# A minibinder for a biotin/lipoyl-containing protein

A lysine flanked by two methionines stands out on this target, a biotin/lipoyl-containing protein from Hyphomicrobiales. In this family, that motif typically carries the biotin. The binder is a 70-residue miniprotein with three helices. All structures and binding changes here are computational predictions, and none has been confirmed by measurement.

Target sequence: MQISGTLANHTRKIGSDYVAVAGNETLPLTATRAGSTVKVSFGDGVSHDIASEWTPGMPHGRFAVDGEALGIKIAKMSTGWRLRWRGIDRTIMVMTPRVFELSAFMPVKKVADTSKQLLCPMPGIITQVMVKAGDVVEAGQPLATVEAMKMENVLKAERKGAVKAVKASAGQSLAVDEVIMEFA

Starting binder: GRSISSFSAVELAALIAAKMRLAMRDSFRRLLRRYRRRRGIEDEEIDEEEEEAFFEAYLKDPDAFYSYLQ

The predicted pose of the binder on its target:
């Protein structure tokens, strides 16, 4: 379903178009901010005002939908957010149409096991690799530096371990989740 | 608008999830602004494609993203 153009008139850079996914169901929608509220429309063009003080990390949220209050239990899932309210229990993901299109061509991805791999957390360029295969590293030890957002950022070991292989080198451009090194 | 009792479970969840995504965008932009201000580059133009990629990474794992920016 096409997302209404009403919300697009108020978004200059990123757009306001999204797709909500719950299991096998998909719902195109638009969403834009208006102060402390968000205006959300589905394909029929009728909009709803959603207010809350919820912020990332809160396990509960108080929301108002068109002024009607509701309390929702919220849990982060690997496949989205689990929302529970008065017998409703749904896991929902909201993404851009572009991301939704790309997800249709990808197999279901297992959660990465970071005990065995250092993954690049965002797009960037490796500027330095500080360890080599065979090294033993401690939790918090610098492993590599990545230039992103015109800044150098240090990637550190999450736990003690041994470096099995280094897969990236200085000067290499990496995408999100590309492997930088492997641990034994 | 409709009363809450007239929404399907999926529609209501989608409304809430959309609000949460925009709250995540606000949190991301505040984190990014603080980081850029700390580095003295808050006034420099940011590549829109790079910012979008960072936001998607943030959505995937906000805690890992915070650690990366430390």
């Amino acid at each position: 379903m096409q997302i209404s153009g009403t919300l697009a008139n108020h978004t200059r850079k990123i757009g306001s178009d999204y797709v909500a996914v719950a299991g096998n169901e998909t719902l195109p929608l638009t969403a834009t901010r208006a102060g402390s509220t968000v205006k959300v429309s589905f394909g029929d063009g009728v909009s709803h005002d959603i207010a809350s003080e919820w912020t990332p990390g809160m396990p509960h949220g108080r929301f108002a939908v068109d002024g009607e209050a509701l309390g929702i239990k919220i849990a982060k899932m690997s496949t989205g957010w689990r929302l529970r309210w008065r017998g409703i229990d749904r896991t929902i993901m909201v993404m851009t149409p572009r991301v939704f299109e790309l997800s249709a061509f990808m197999p279901v991805k297992k959660v990465a096991d970071t005990s065995k791999q250092l993954l690049c957390p965002m797009p960037g360029i490796i500027t330095q690799v500080m360890v080599k295969a065979g090294d033993v590293v401690e939790a918090g030890q610098p492993l590599a530096t990545v230039e992103a957002m015109k800044m150098e950022n240090v990637l550190k070991a999450e736990r003690k371990g041994a470096v099995k292989a280094v897969k990236a080198s200085a000067g290499q451009s990496l995408a999100v989740d590309e492997v930088i090194m492997e641990f034994a | 608008g409709r009363s809450i009792s007239s929404f399907s479970a999926v529609e209501l969840a989608a409304l809430i999830a959309a609000k949460m995504r925009l709250a995540m965008r606000d949190s991301f932009r505040r984190l990014l602004r603080r980081y850029r201000r700390r580095r003295g580059i808050e006034d420099e133009e940011i590549d829109e494609e790079e910012e979008e990629a960072f936001f998607e990474a943030y959505l995937k794992d906000p805690d890992a993203f915070y650690s990366y920016l430390q």

The binder's long first helix lies across the target's strands, while its second and third helices meet the region around the target's M149, K150 and M151. Each round makes substitutions in the current lead, the best design so far, and is judged against it.

## Round 1: F54S

Is the binder predicted to become less sticky with F54S? Yes, far less. In helix 2, the binder's F54 rests against the target's M122, P123, A148 and M149. Serine is small and polar, so it probably leaves this nonpolar patch uncovered. The variant cannot be placed reliably on the target, and the starting design remains the lead.

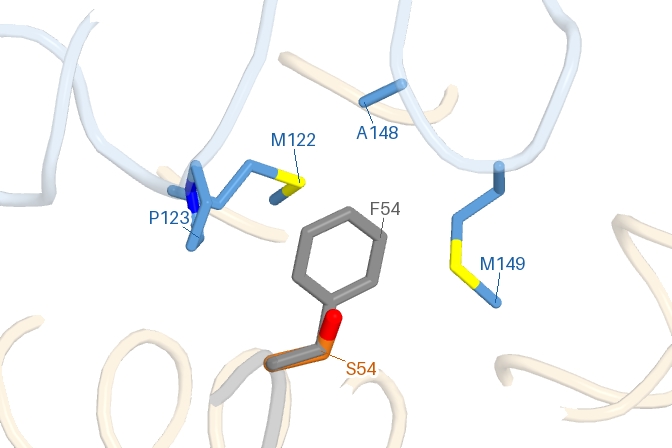
F54S is overlaid on the lead's pose near target M122, P123, A148 and M149, with the old side chain gray, the new one orange and target residues blue. Each close-up shows one of several predicted models, with close polar atoms joined by dashes; only those that persist from model to model count as bonds in the text.

## Round 2: Y58H

Following Y58H, how does the binder compare with the current lead? It is predicted to bind worse. The binder's Y58, in helix 2, only grazes the target's P56, and the histidine variant's position is uncertain. So faint a contact does not explain the loss. The substitution is dropped.

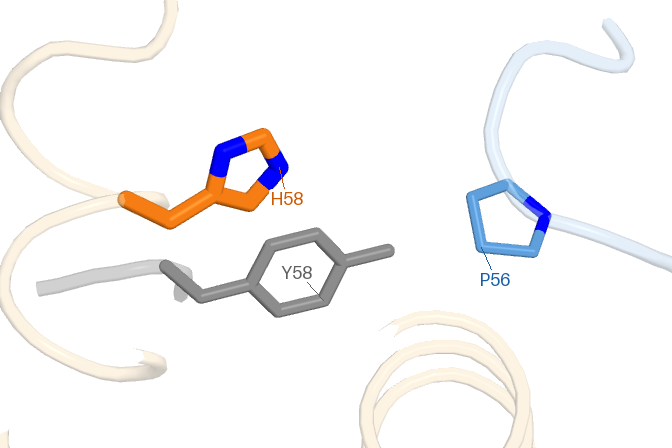
Y58H is overlaid on the lead's pose beside target P56.

## Round 3: F65M and L69A

Do F65M and L69A improve binding? No, predicted binding is far worse. In helix 3, the binder's F65 leans on the target's M122, while its L69 makes no lasting contact. Trading a rigid ring for a flexible chain and shortening a leucine could loosen the interface or the binder's own fold. No dependable pose emerges, and neither substitution is kept.

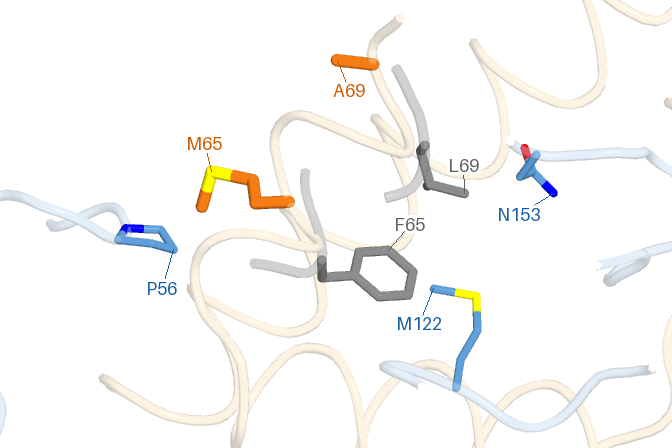
F65M and L69A are overlaid on the lead's pose with target P56, M122 and N153.

## Round 4: F54L and Y68F

With F54L and Y68F, is the binder expected to lose grip? Yes, a great deal. The binder's F54 and Y68 share the target's M122 and A148, and Y68 also reaches from helix 3 to the target's P121, N153 and L155. The variant has no trustworthy placement and is discarded. Both substitutions at binder position 54 accompany large losses, suggesting that its ring matters, although Y68F could contribute here.

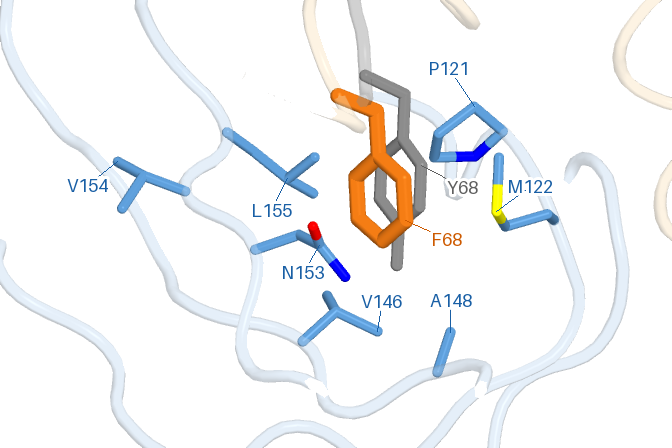
Y68F is overlaid on the lead's pose near target P121, M122, A148, N153 and L155.

## Round 5: R39E and E48Q

How do R39E and E48Q compare with the current lead? The pair is predicted to bind far worse. The binder's R39, in helix 1, brushes the target's M151, and its E48, in helix 2, brushes the target's K13. One charge is reversed and another removed, but these marginal contacts do not account for the result. The pose becomes uncertain, and the lead stands.

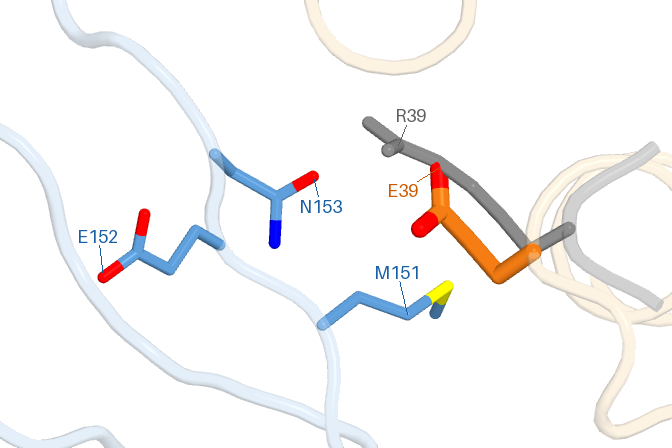
R39E is overlaid on the lead's pose beside target M151, E152 and N153.

## Round 6: D26E and R39Y

Do D26E and R39Y make the binder hold tighter? No, computed binding falls steeply, with no reliable pose. The binder's D26, in helix 1, forms a salt bridge with the target's R33. Glutamate keeps the charge but adds a carbon, which might misalign the pair. However, both variants that replace the binder's R39 fare badly, so its loss is also a candidate. Both substitutions are dropped.

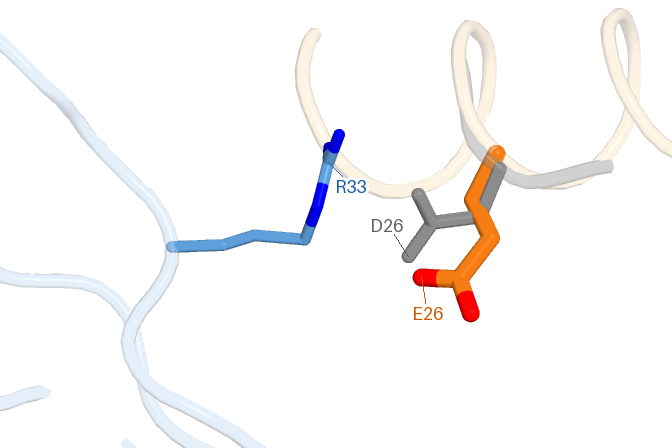
D26E is overlaid on the lead's pose opposite target R33.

## Round 7: I4M

Is the I4M variant modelled as less sticky? Yes, much less. In the binder's opening loop, I4 nestles against the target's E68, L70 and W85 and makes a backbone hydrogen bond to E68. Unbranched, flexible methionine may hold this loop less firmly than a compact, branched side chain. The variant finds no convincing pose, so isoleucine stays.

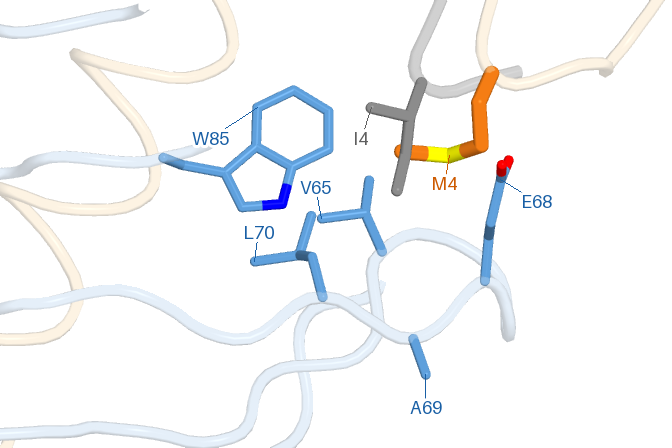
I4M is overlaid on the lead's pose near target V65, E68, L70 and W85.

## Round 8: Y35F

After Y35F, where does the binder stand against the current lead? It is predicted to bind far worse. The binder's Y35, in helix 1, lies against the target's M151. Phenylalanine removes only the hydroxyl, which has no evident hydrogen bond to the target, so the contacts leave this loss unexplained. The variant's placement is doubtful, and it is set aside.

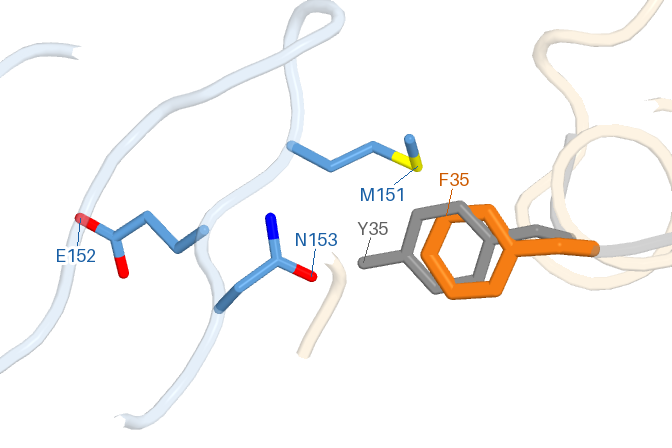
Y35F is overlaid on the lead's pose beside target M151, E152 and N153.

## Round 9: E56W

Does E56W improve binding? Yes, predicted binding rises greatly. The binder's E56, in helix 2, hardly reaches the target's V99, whereas tryptophan settles against the target's M93, M95 and V99. A broad aromatic ring probably suits this greasy surface much better than a carboxylate, which is costly to strip of water.

Contacts shift elsewhere too. The binder's A9 trades the target's I88 for R90, and its E11 and L12 gain the target's L27 and V65, respectively. The binder's I4 loses the target's W85, and its A17 loses the target's I92. The E56W design becomes the current lead.

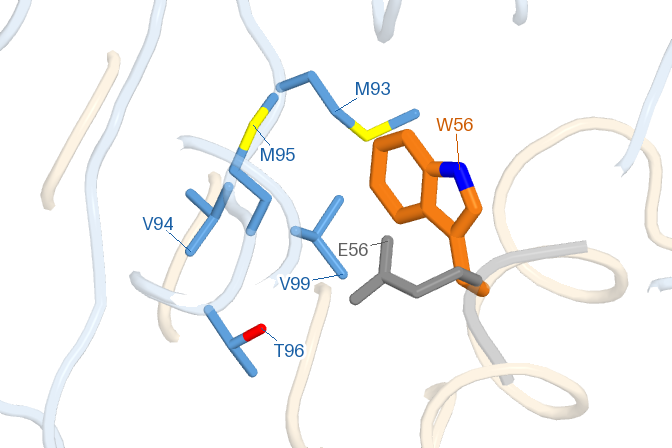
E56W is shown with target M93, M95 and V99.

## Round 10: K19R and L22F

With K19R and L22F, is the binder expected to be less sticky? No, it is predicted to be stickier. Both positions lie in helix 1. Like the lysine, the binder's R19 touches the target's V38, I50 and F63, but it adds hydrogen bonds to the backbone of the target's I50 and S52. Arginine's tip is well suited to bridging backbone oxygens.

The binder's F22 retains the target's A31 and V38 and spreads over T32 and R33, though the leucine's backbone hydrogen bond to R33 is gone. The binder's L12 also loses the target's V65. Either substitution or both could supply the gain, and both join W56 in the current lead.

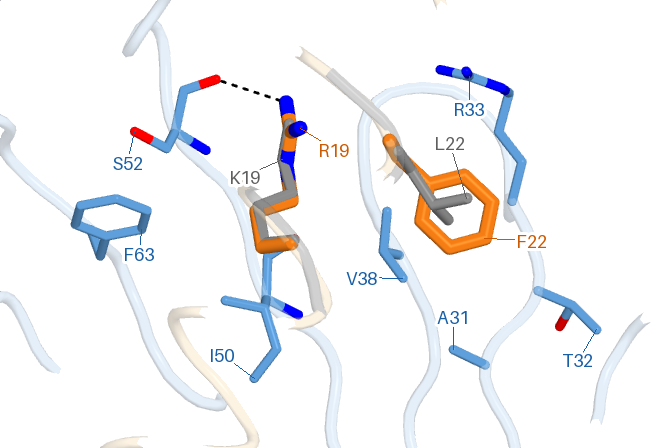
K19R and L22F are shown with target A31, T32, R33, V38, I50, S52 and F63.

## Round 11: Y68W

Following Y68W, how does the binder compare with the current lead? Predicted binding is comparable. In the binder's helix 3, tryptophan meets the same target residues as tyrosine: P121, M122, N153 and L155. The larger ring appears to fit without finding anything new, so tyrosine stays.

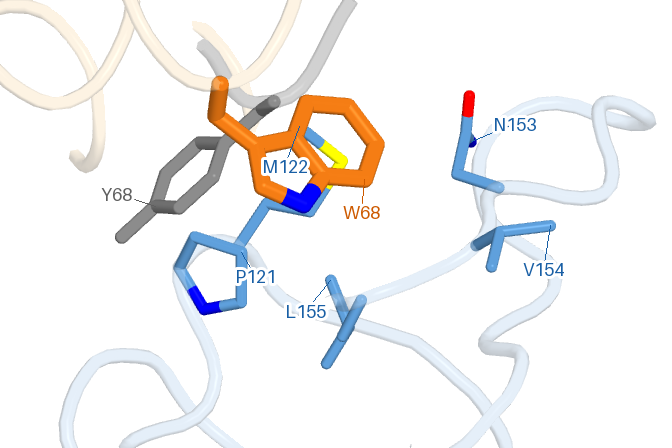
Y68W is shown with target P121, M122, N153 and L155.

## Round 12: I4L and A9S

Do I4L and A9S strengthen binding? No, it is predicted to stay about the same. The binder's L4 preserves isoleucine's contacts with the target's V65, E68 and L70, including the backbone hydrogen bond. In helix 1, the binder's S9 adds a hydrogen bond to the target's R90, which the binder's A13 now touches too. The binder's E44 also gains side-chain contact with the target's K150. The new hydrogen bond may merely replace one to water, and the lead is unchanged.

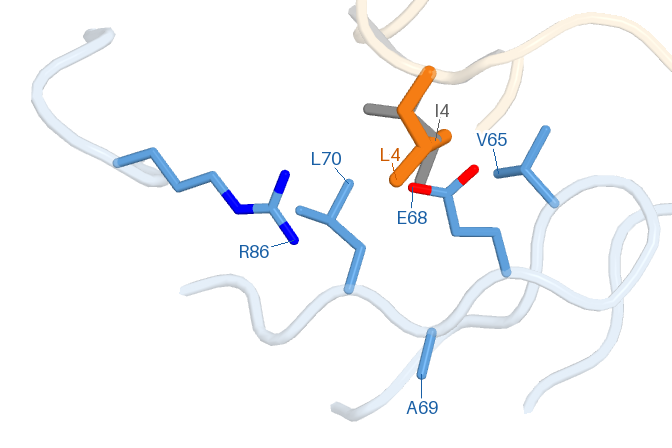
I4L is shown with target V65, E68 and L70.

## Round 13: W56E and A57V

Does the modelled grip weaken with W56E and A57V? Yes, sharply. In helix 2, the binder's W56 covers the target's M93, M95 and V99, and its A57 skims the target's M122. The variant adopts a different pose in which neither new residue holds a lasting contact. Losing tryptophan is the likely cause, given round 9, though the bulkier valine may contribute. Neither substitution is kept.

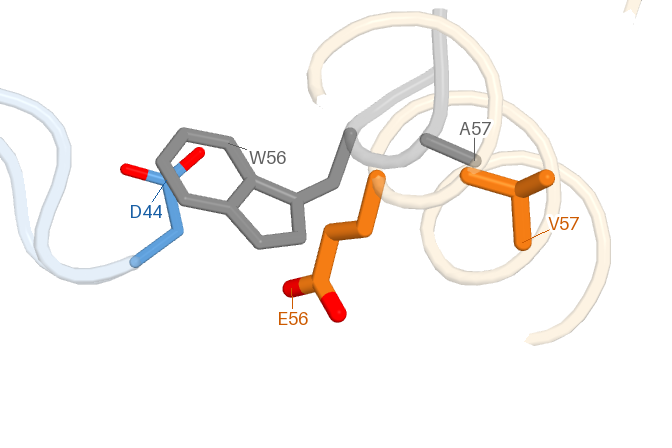
W56E and A57V are shown with target D44, with the earlier binder overlaid on the variant's pose.

## Round 14: I4L and R34E

How does the binder fare against the current lead with I4L and R34E? It is expected to bind comparably. The binder's L4 again keeps the contacts with the target's V65, E68 and L70, consistent with either branched side chain fitting. Binder position 34, in helix 1, has no persistent target contact with either charge, which may explain why the reversal is tolerated. The lead stands.

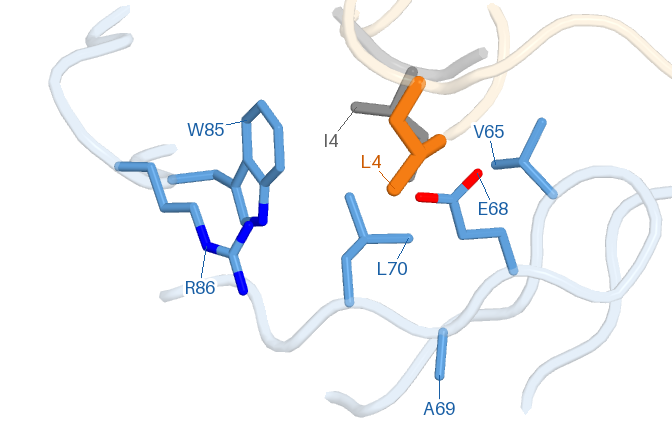
I4L is shown with target V65, E68, L70 and W85.

## Round 15: Y35L and Y68M

Do Y35L and Y68M make the binder bind better? No, computed binding is about level. The binder's L35 only grazes the target's M151, and its M68 keeps the target's P121 and M122 while losing N153 and L155. Neither tyrosine seems essential in this lead. The contrast with Y35F may reflect a starting design more easily unsettled, although the substitutions also differ. The pair is not adopted.

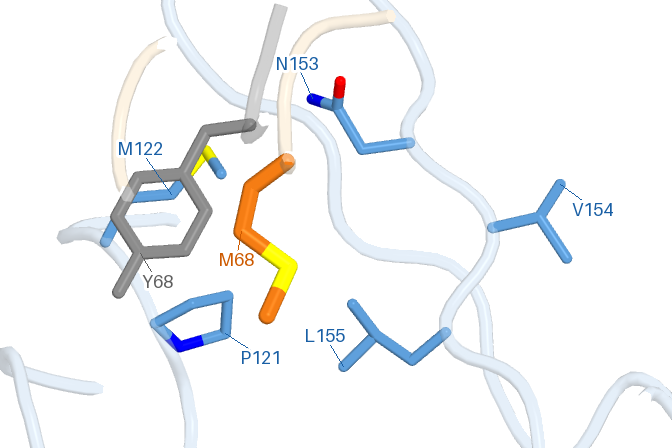
Y68M is shown with target P121, M122, N153 and L155.

## What this target wants from a binder

The best design is the round 10 lead, carrying K19R, L22F and E56W. It is predicted to bind far better than the start, with a confidently modelled interface.

Final binder: GRSISSFSAVELAALIAARMRFAMRDSFRRLLRRYRRRRGIEDEEIDEEEEEAFFWAYLKDPDAFYSYLQ

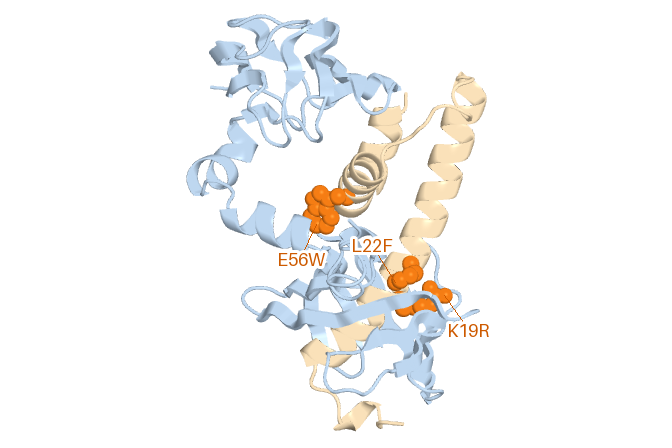
The final complex shows the target in pale blue, the binder in pale orange and the side chains that differ from the start as orange spheres.

The predictions favor, above all, tryptophan at binder position 56 over the target's M93, M95 and V99. They also favor R19 and F22 in the binder, tested only together, with the arginine bonding to target backbone and the ring covering the target's A31 to R33. The binder's nonpolar L15, I16 and M20 line the target's strands, though they are never varied.

The models support keeping the binder's F54 against the target's M122 and M149, and a branched nonpolar residue at binder position 4. Retaining the binder's D26 opposite the target's R33 is prudent, as is keeping its R39, Y58, F65 and L69, though the evidence for most comes from paired substitutions. Binder positions 9, 34, 35 and 68 appear more forgiving once the three retained substitutions are present. The predictions argue against glutamate at binder position 56 and, at least in the starting design, against serine at 54, methionine at 4, phenylalanine at 35 and histidine at 58.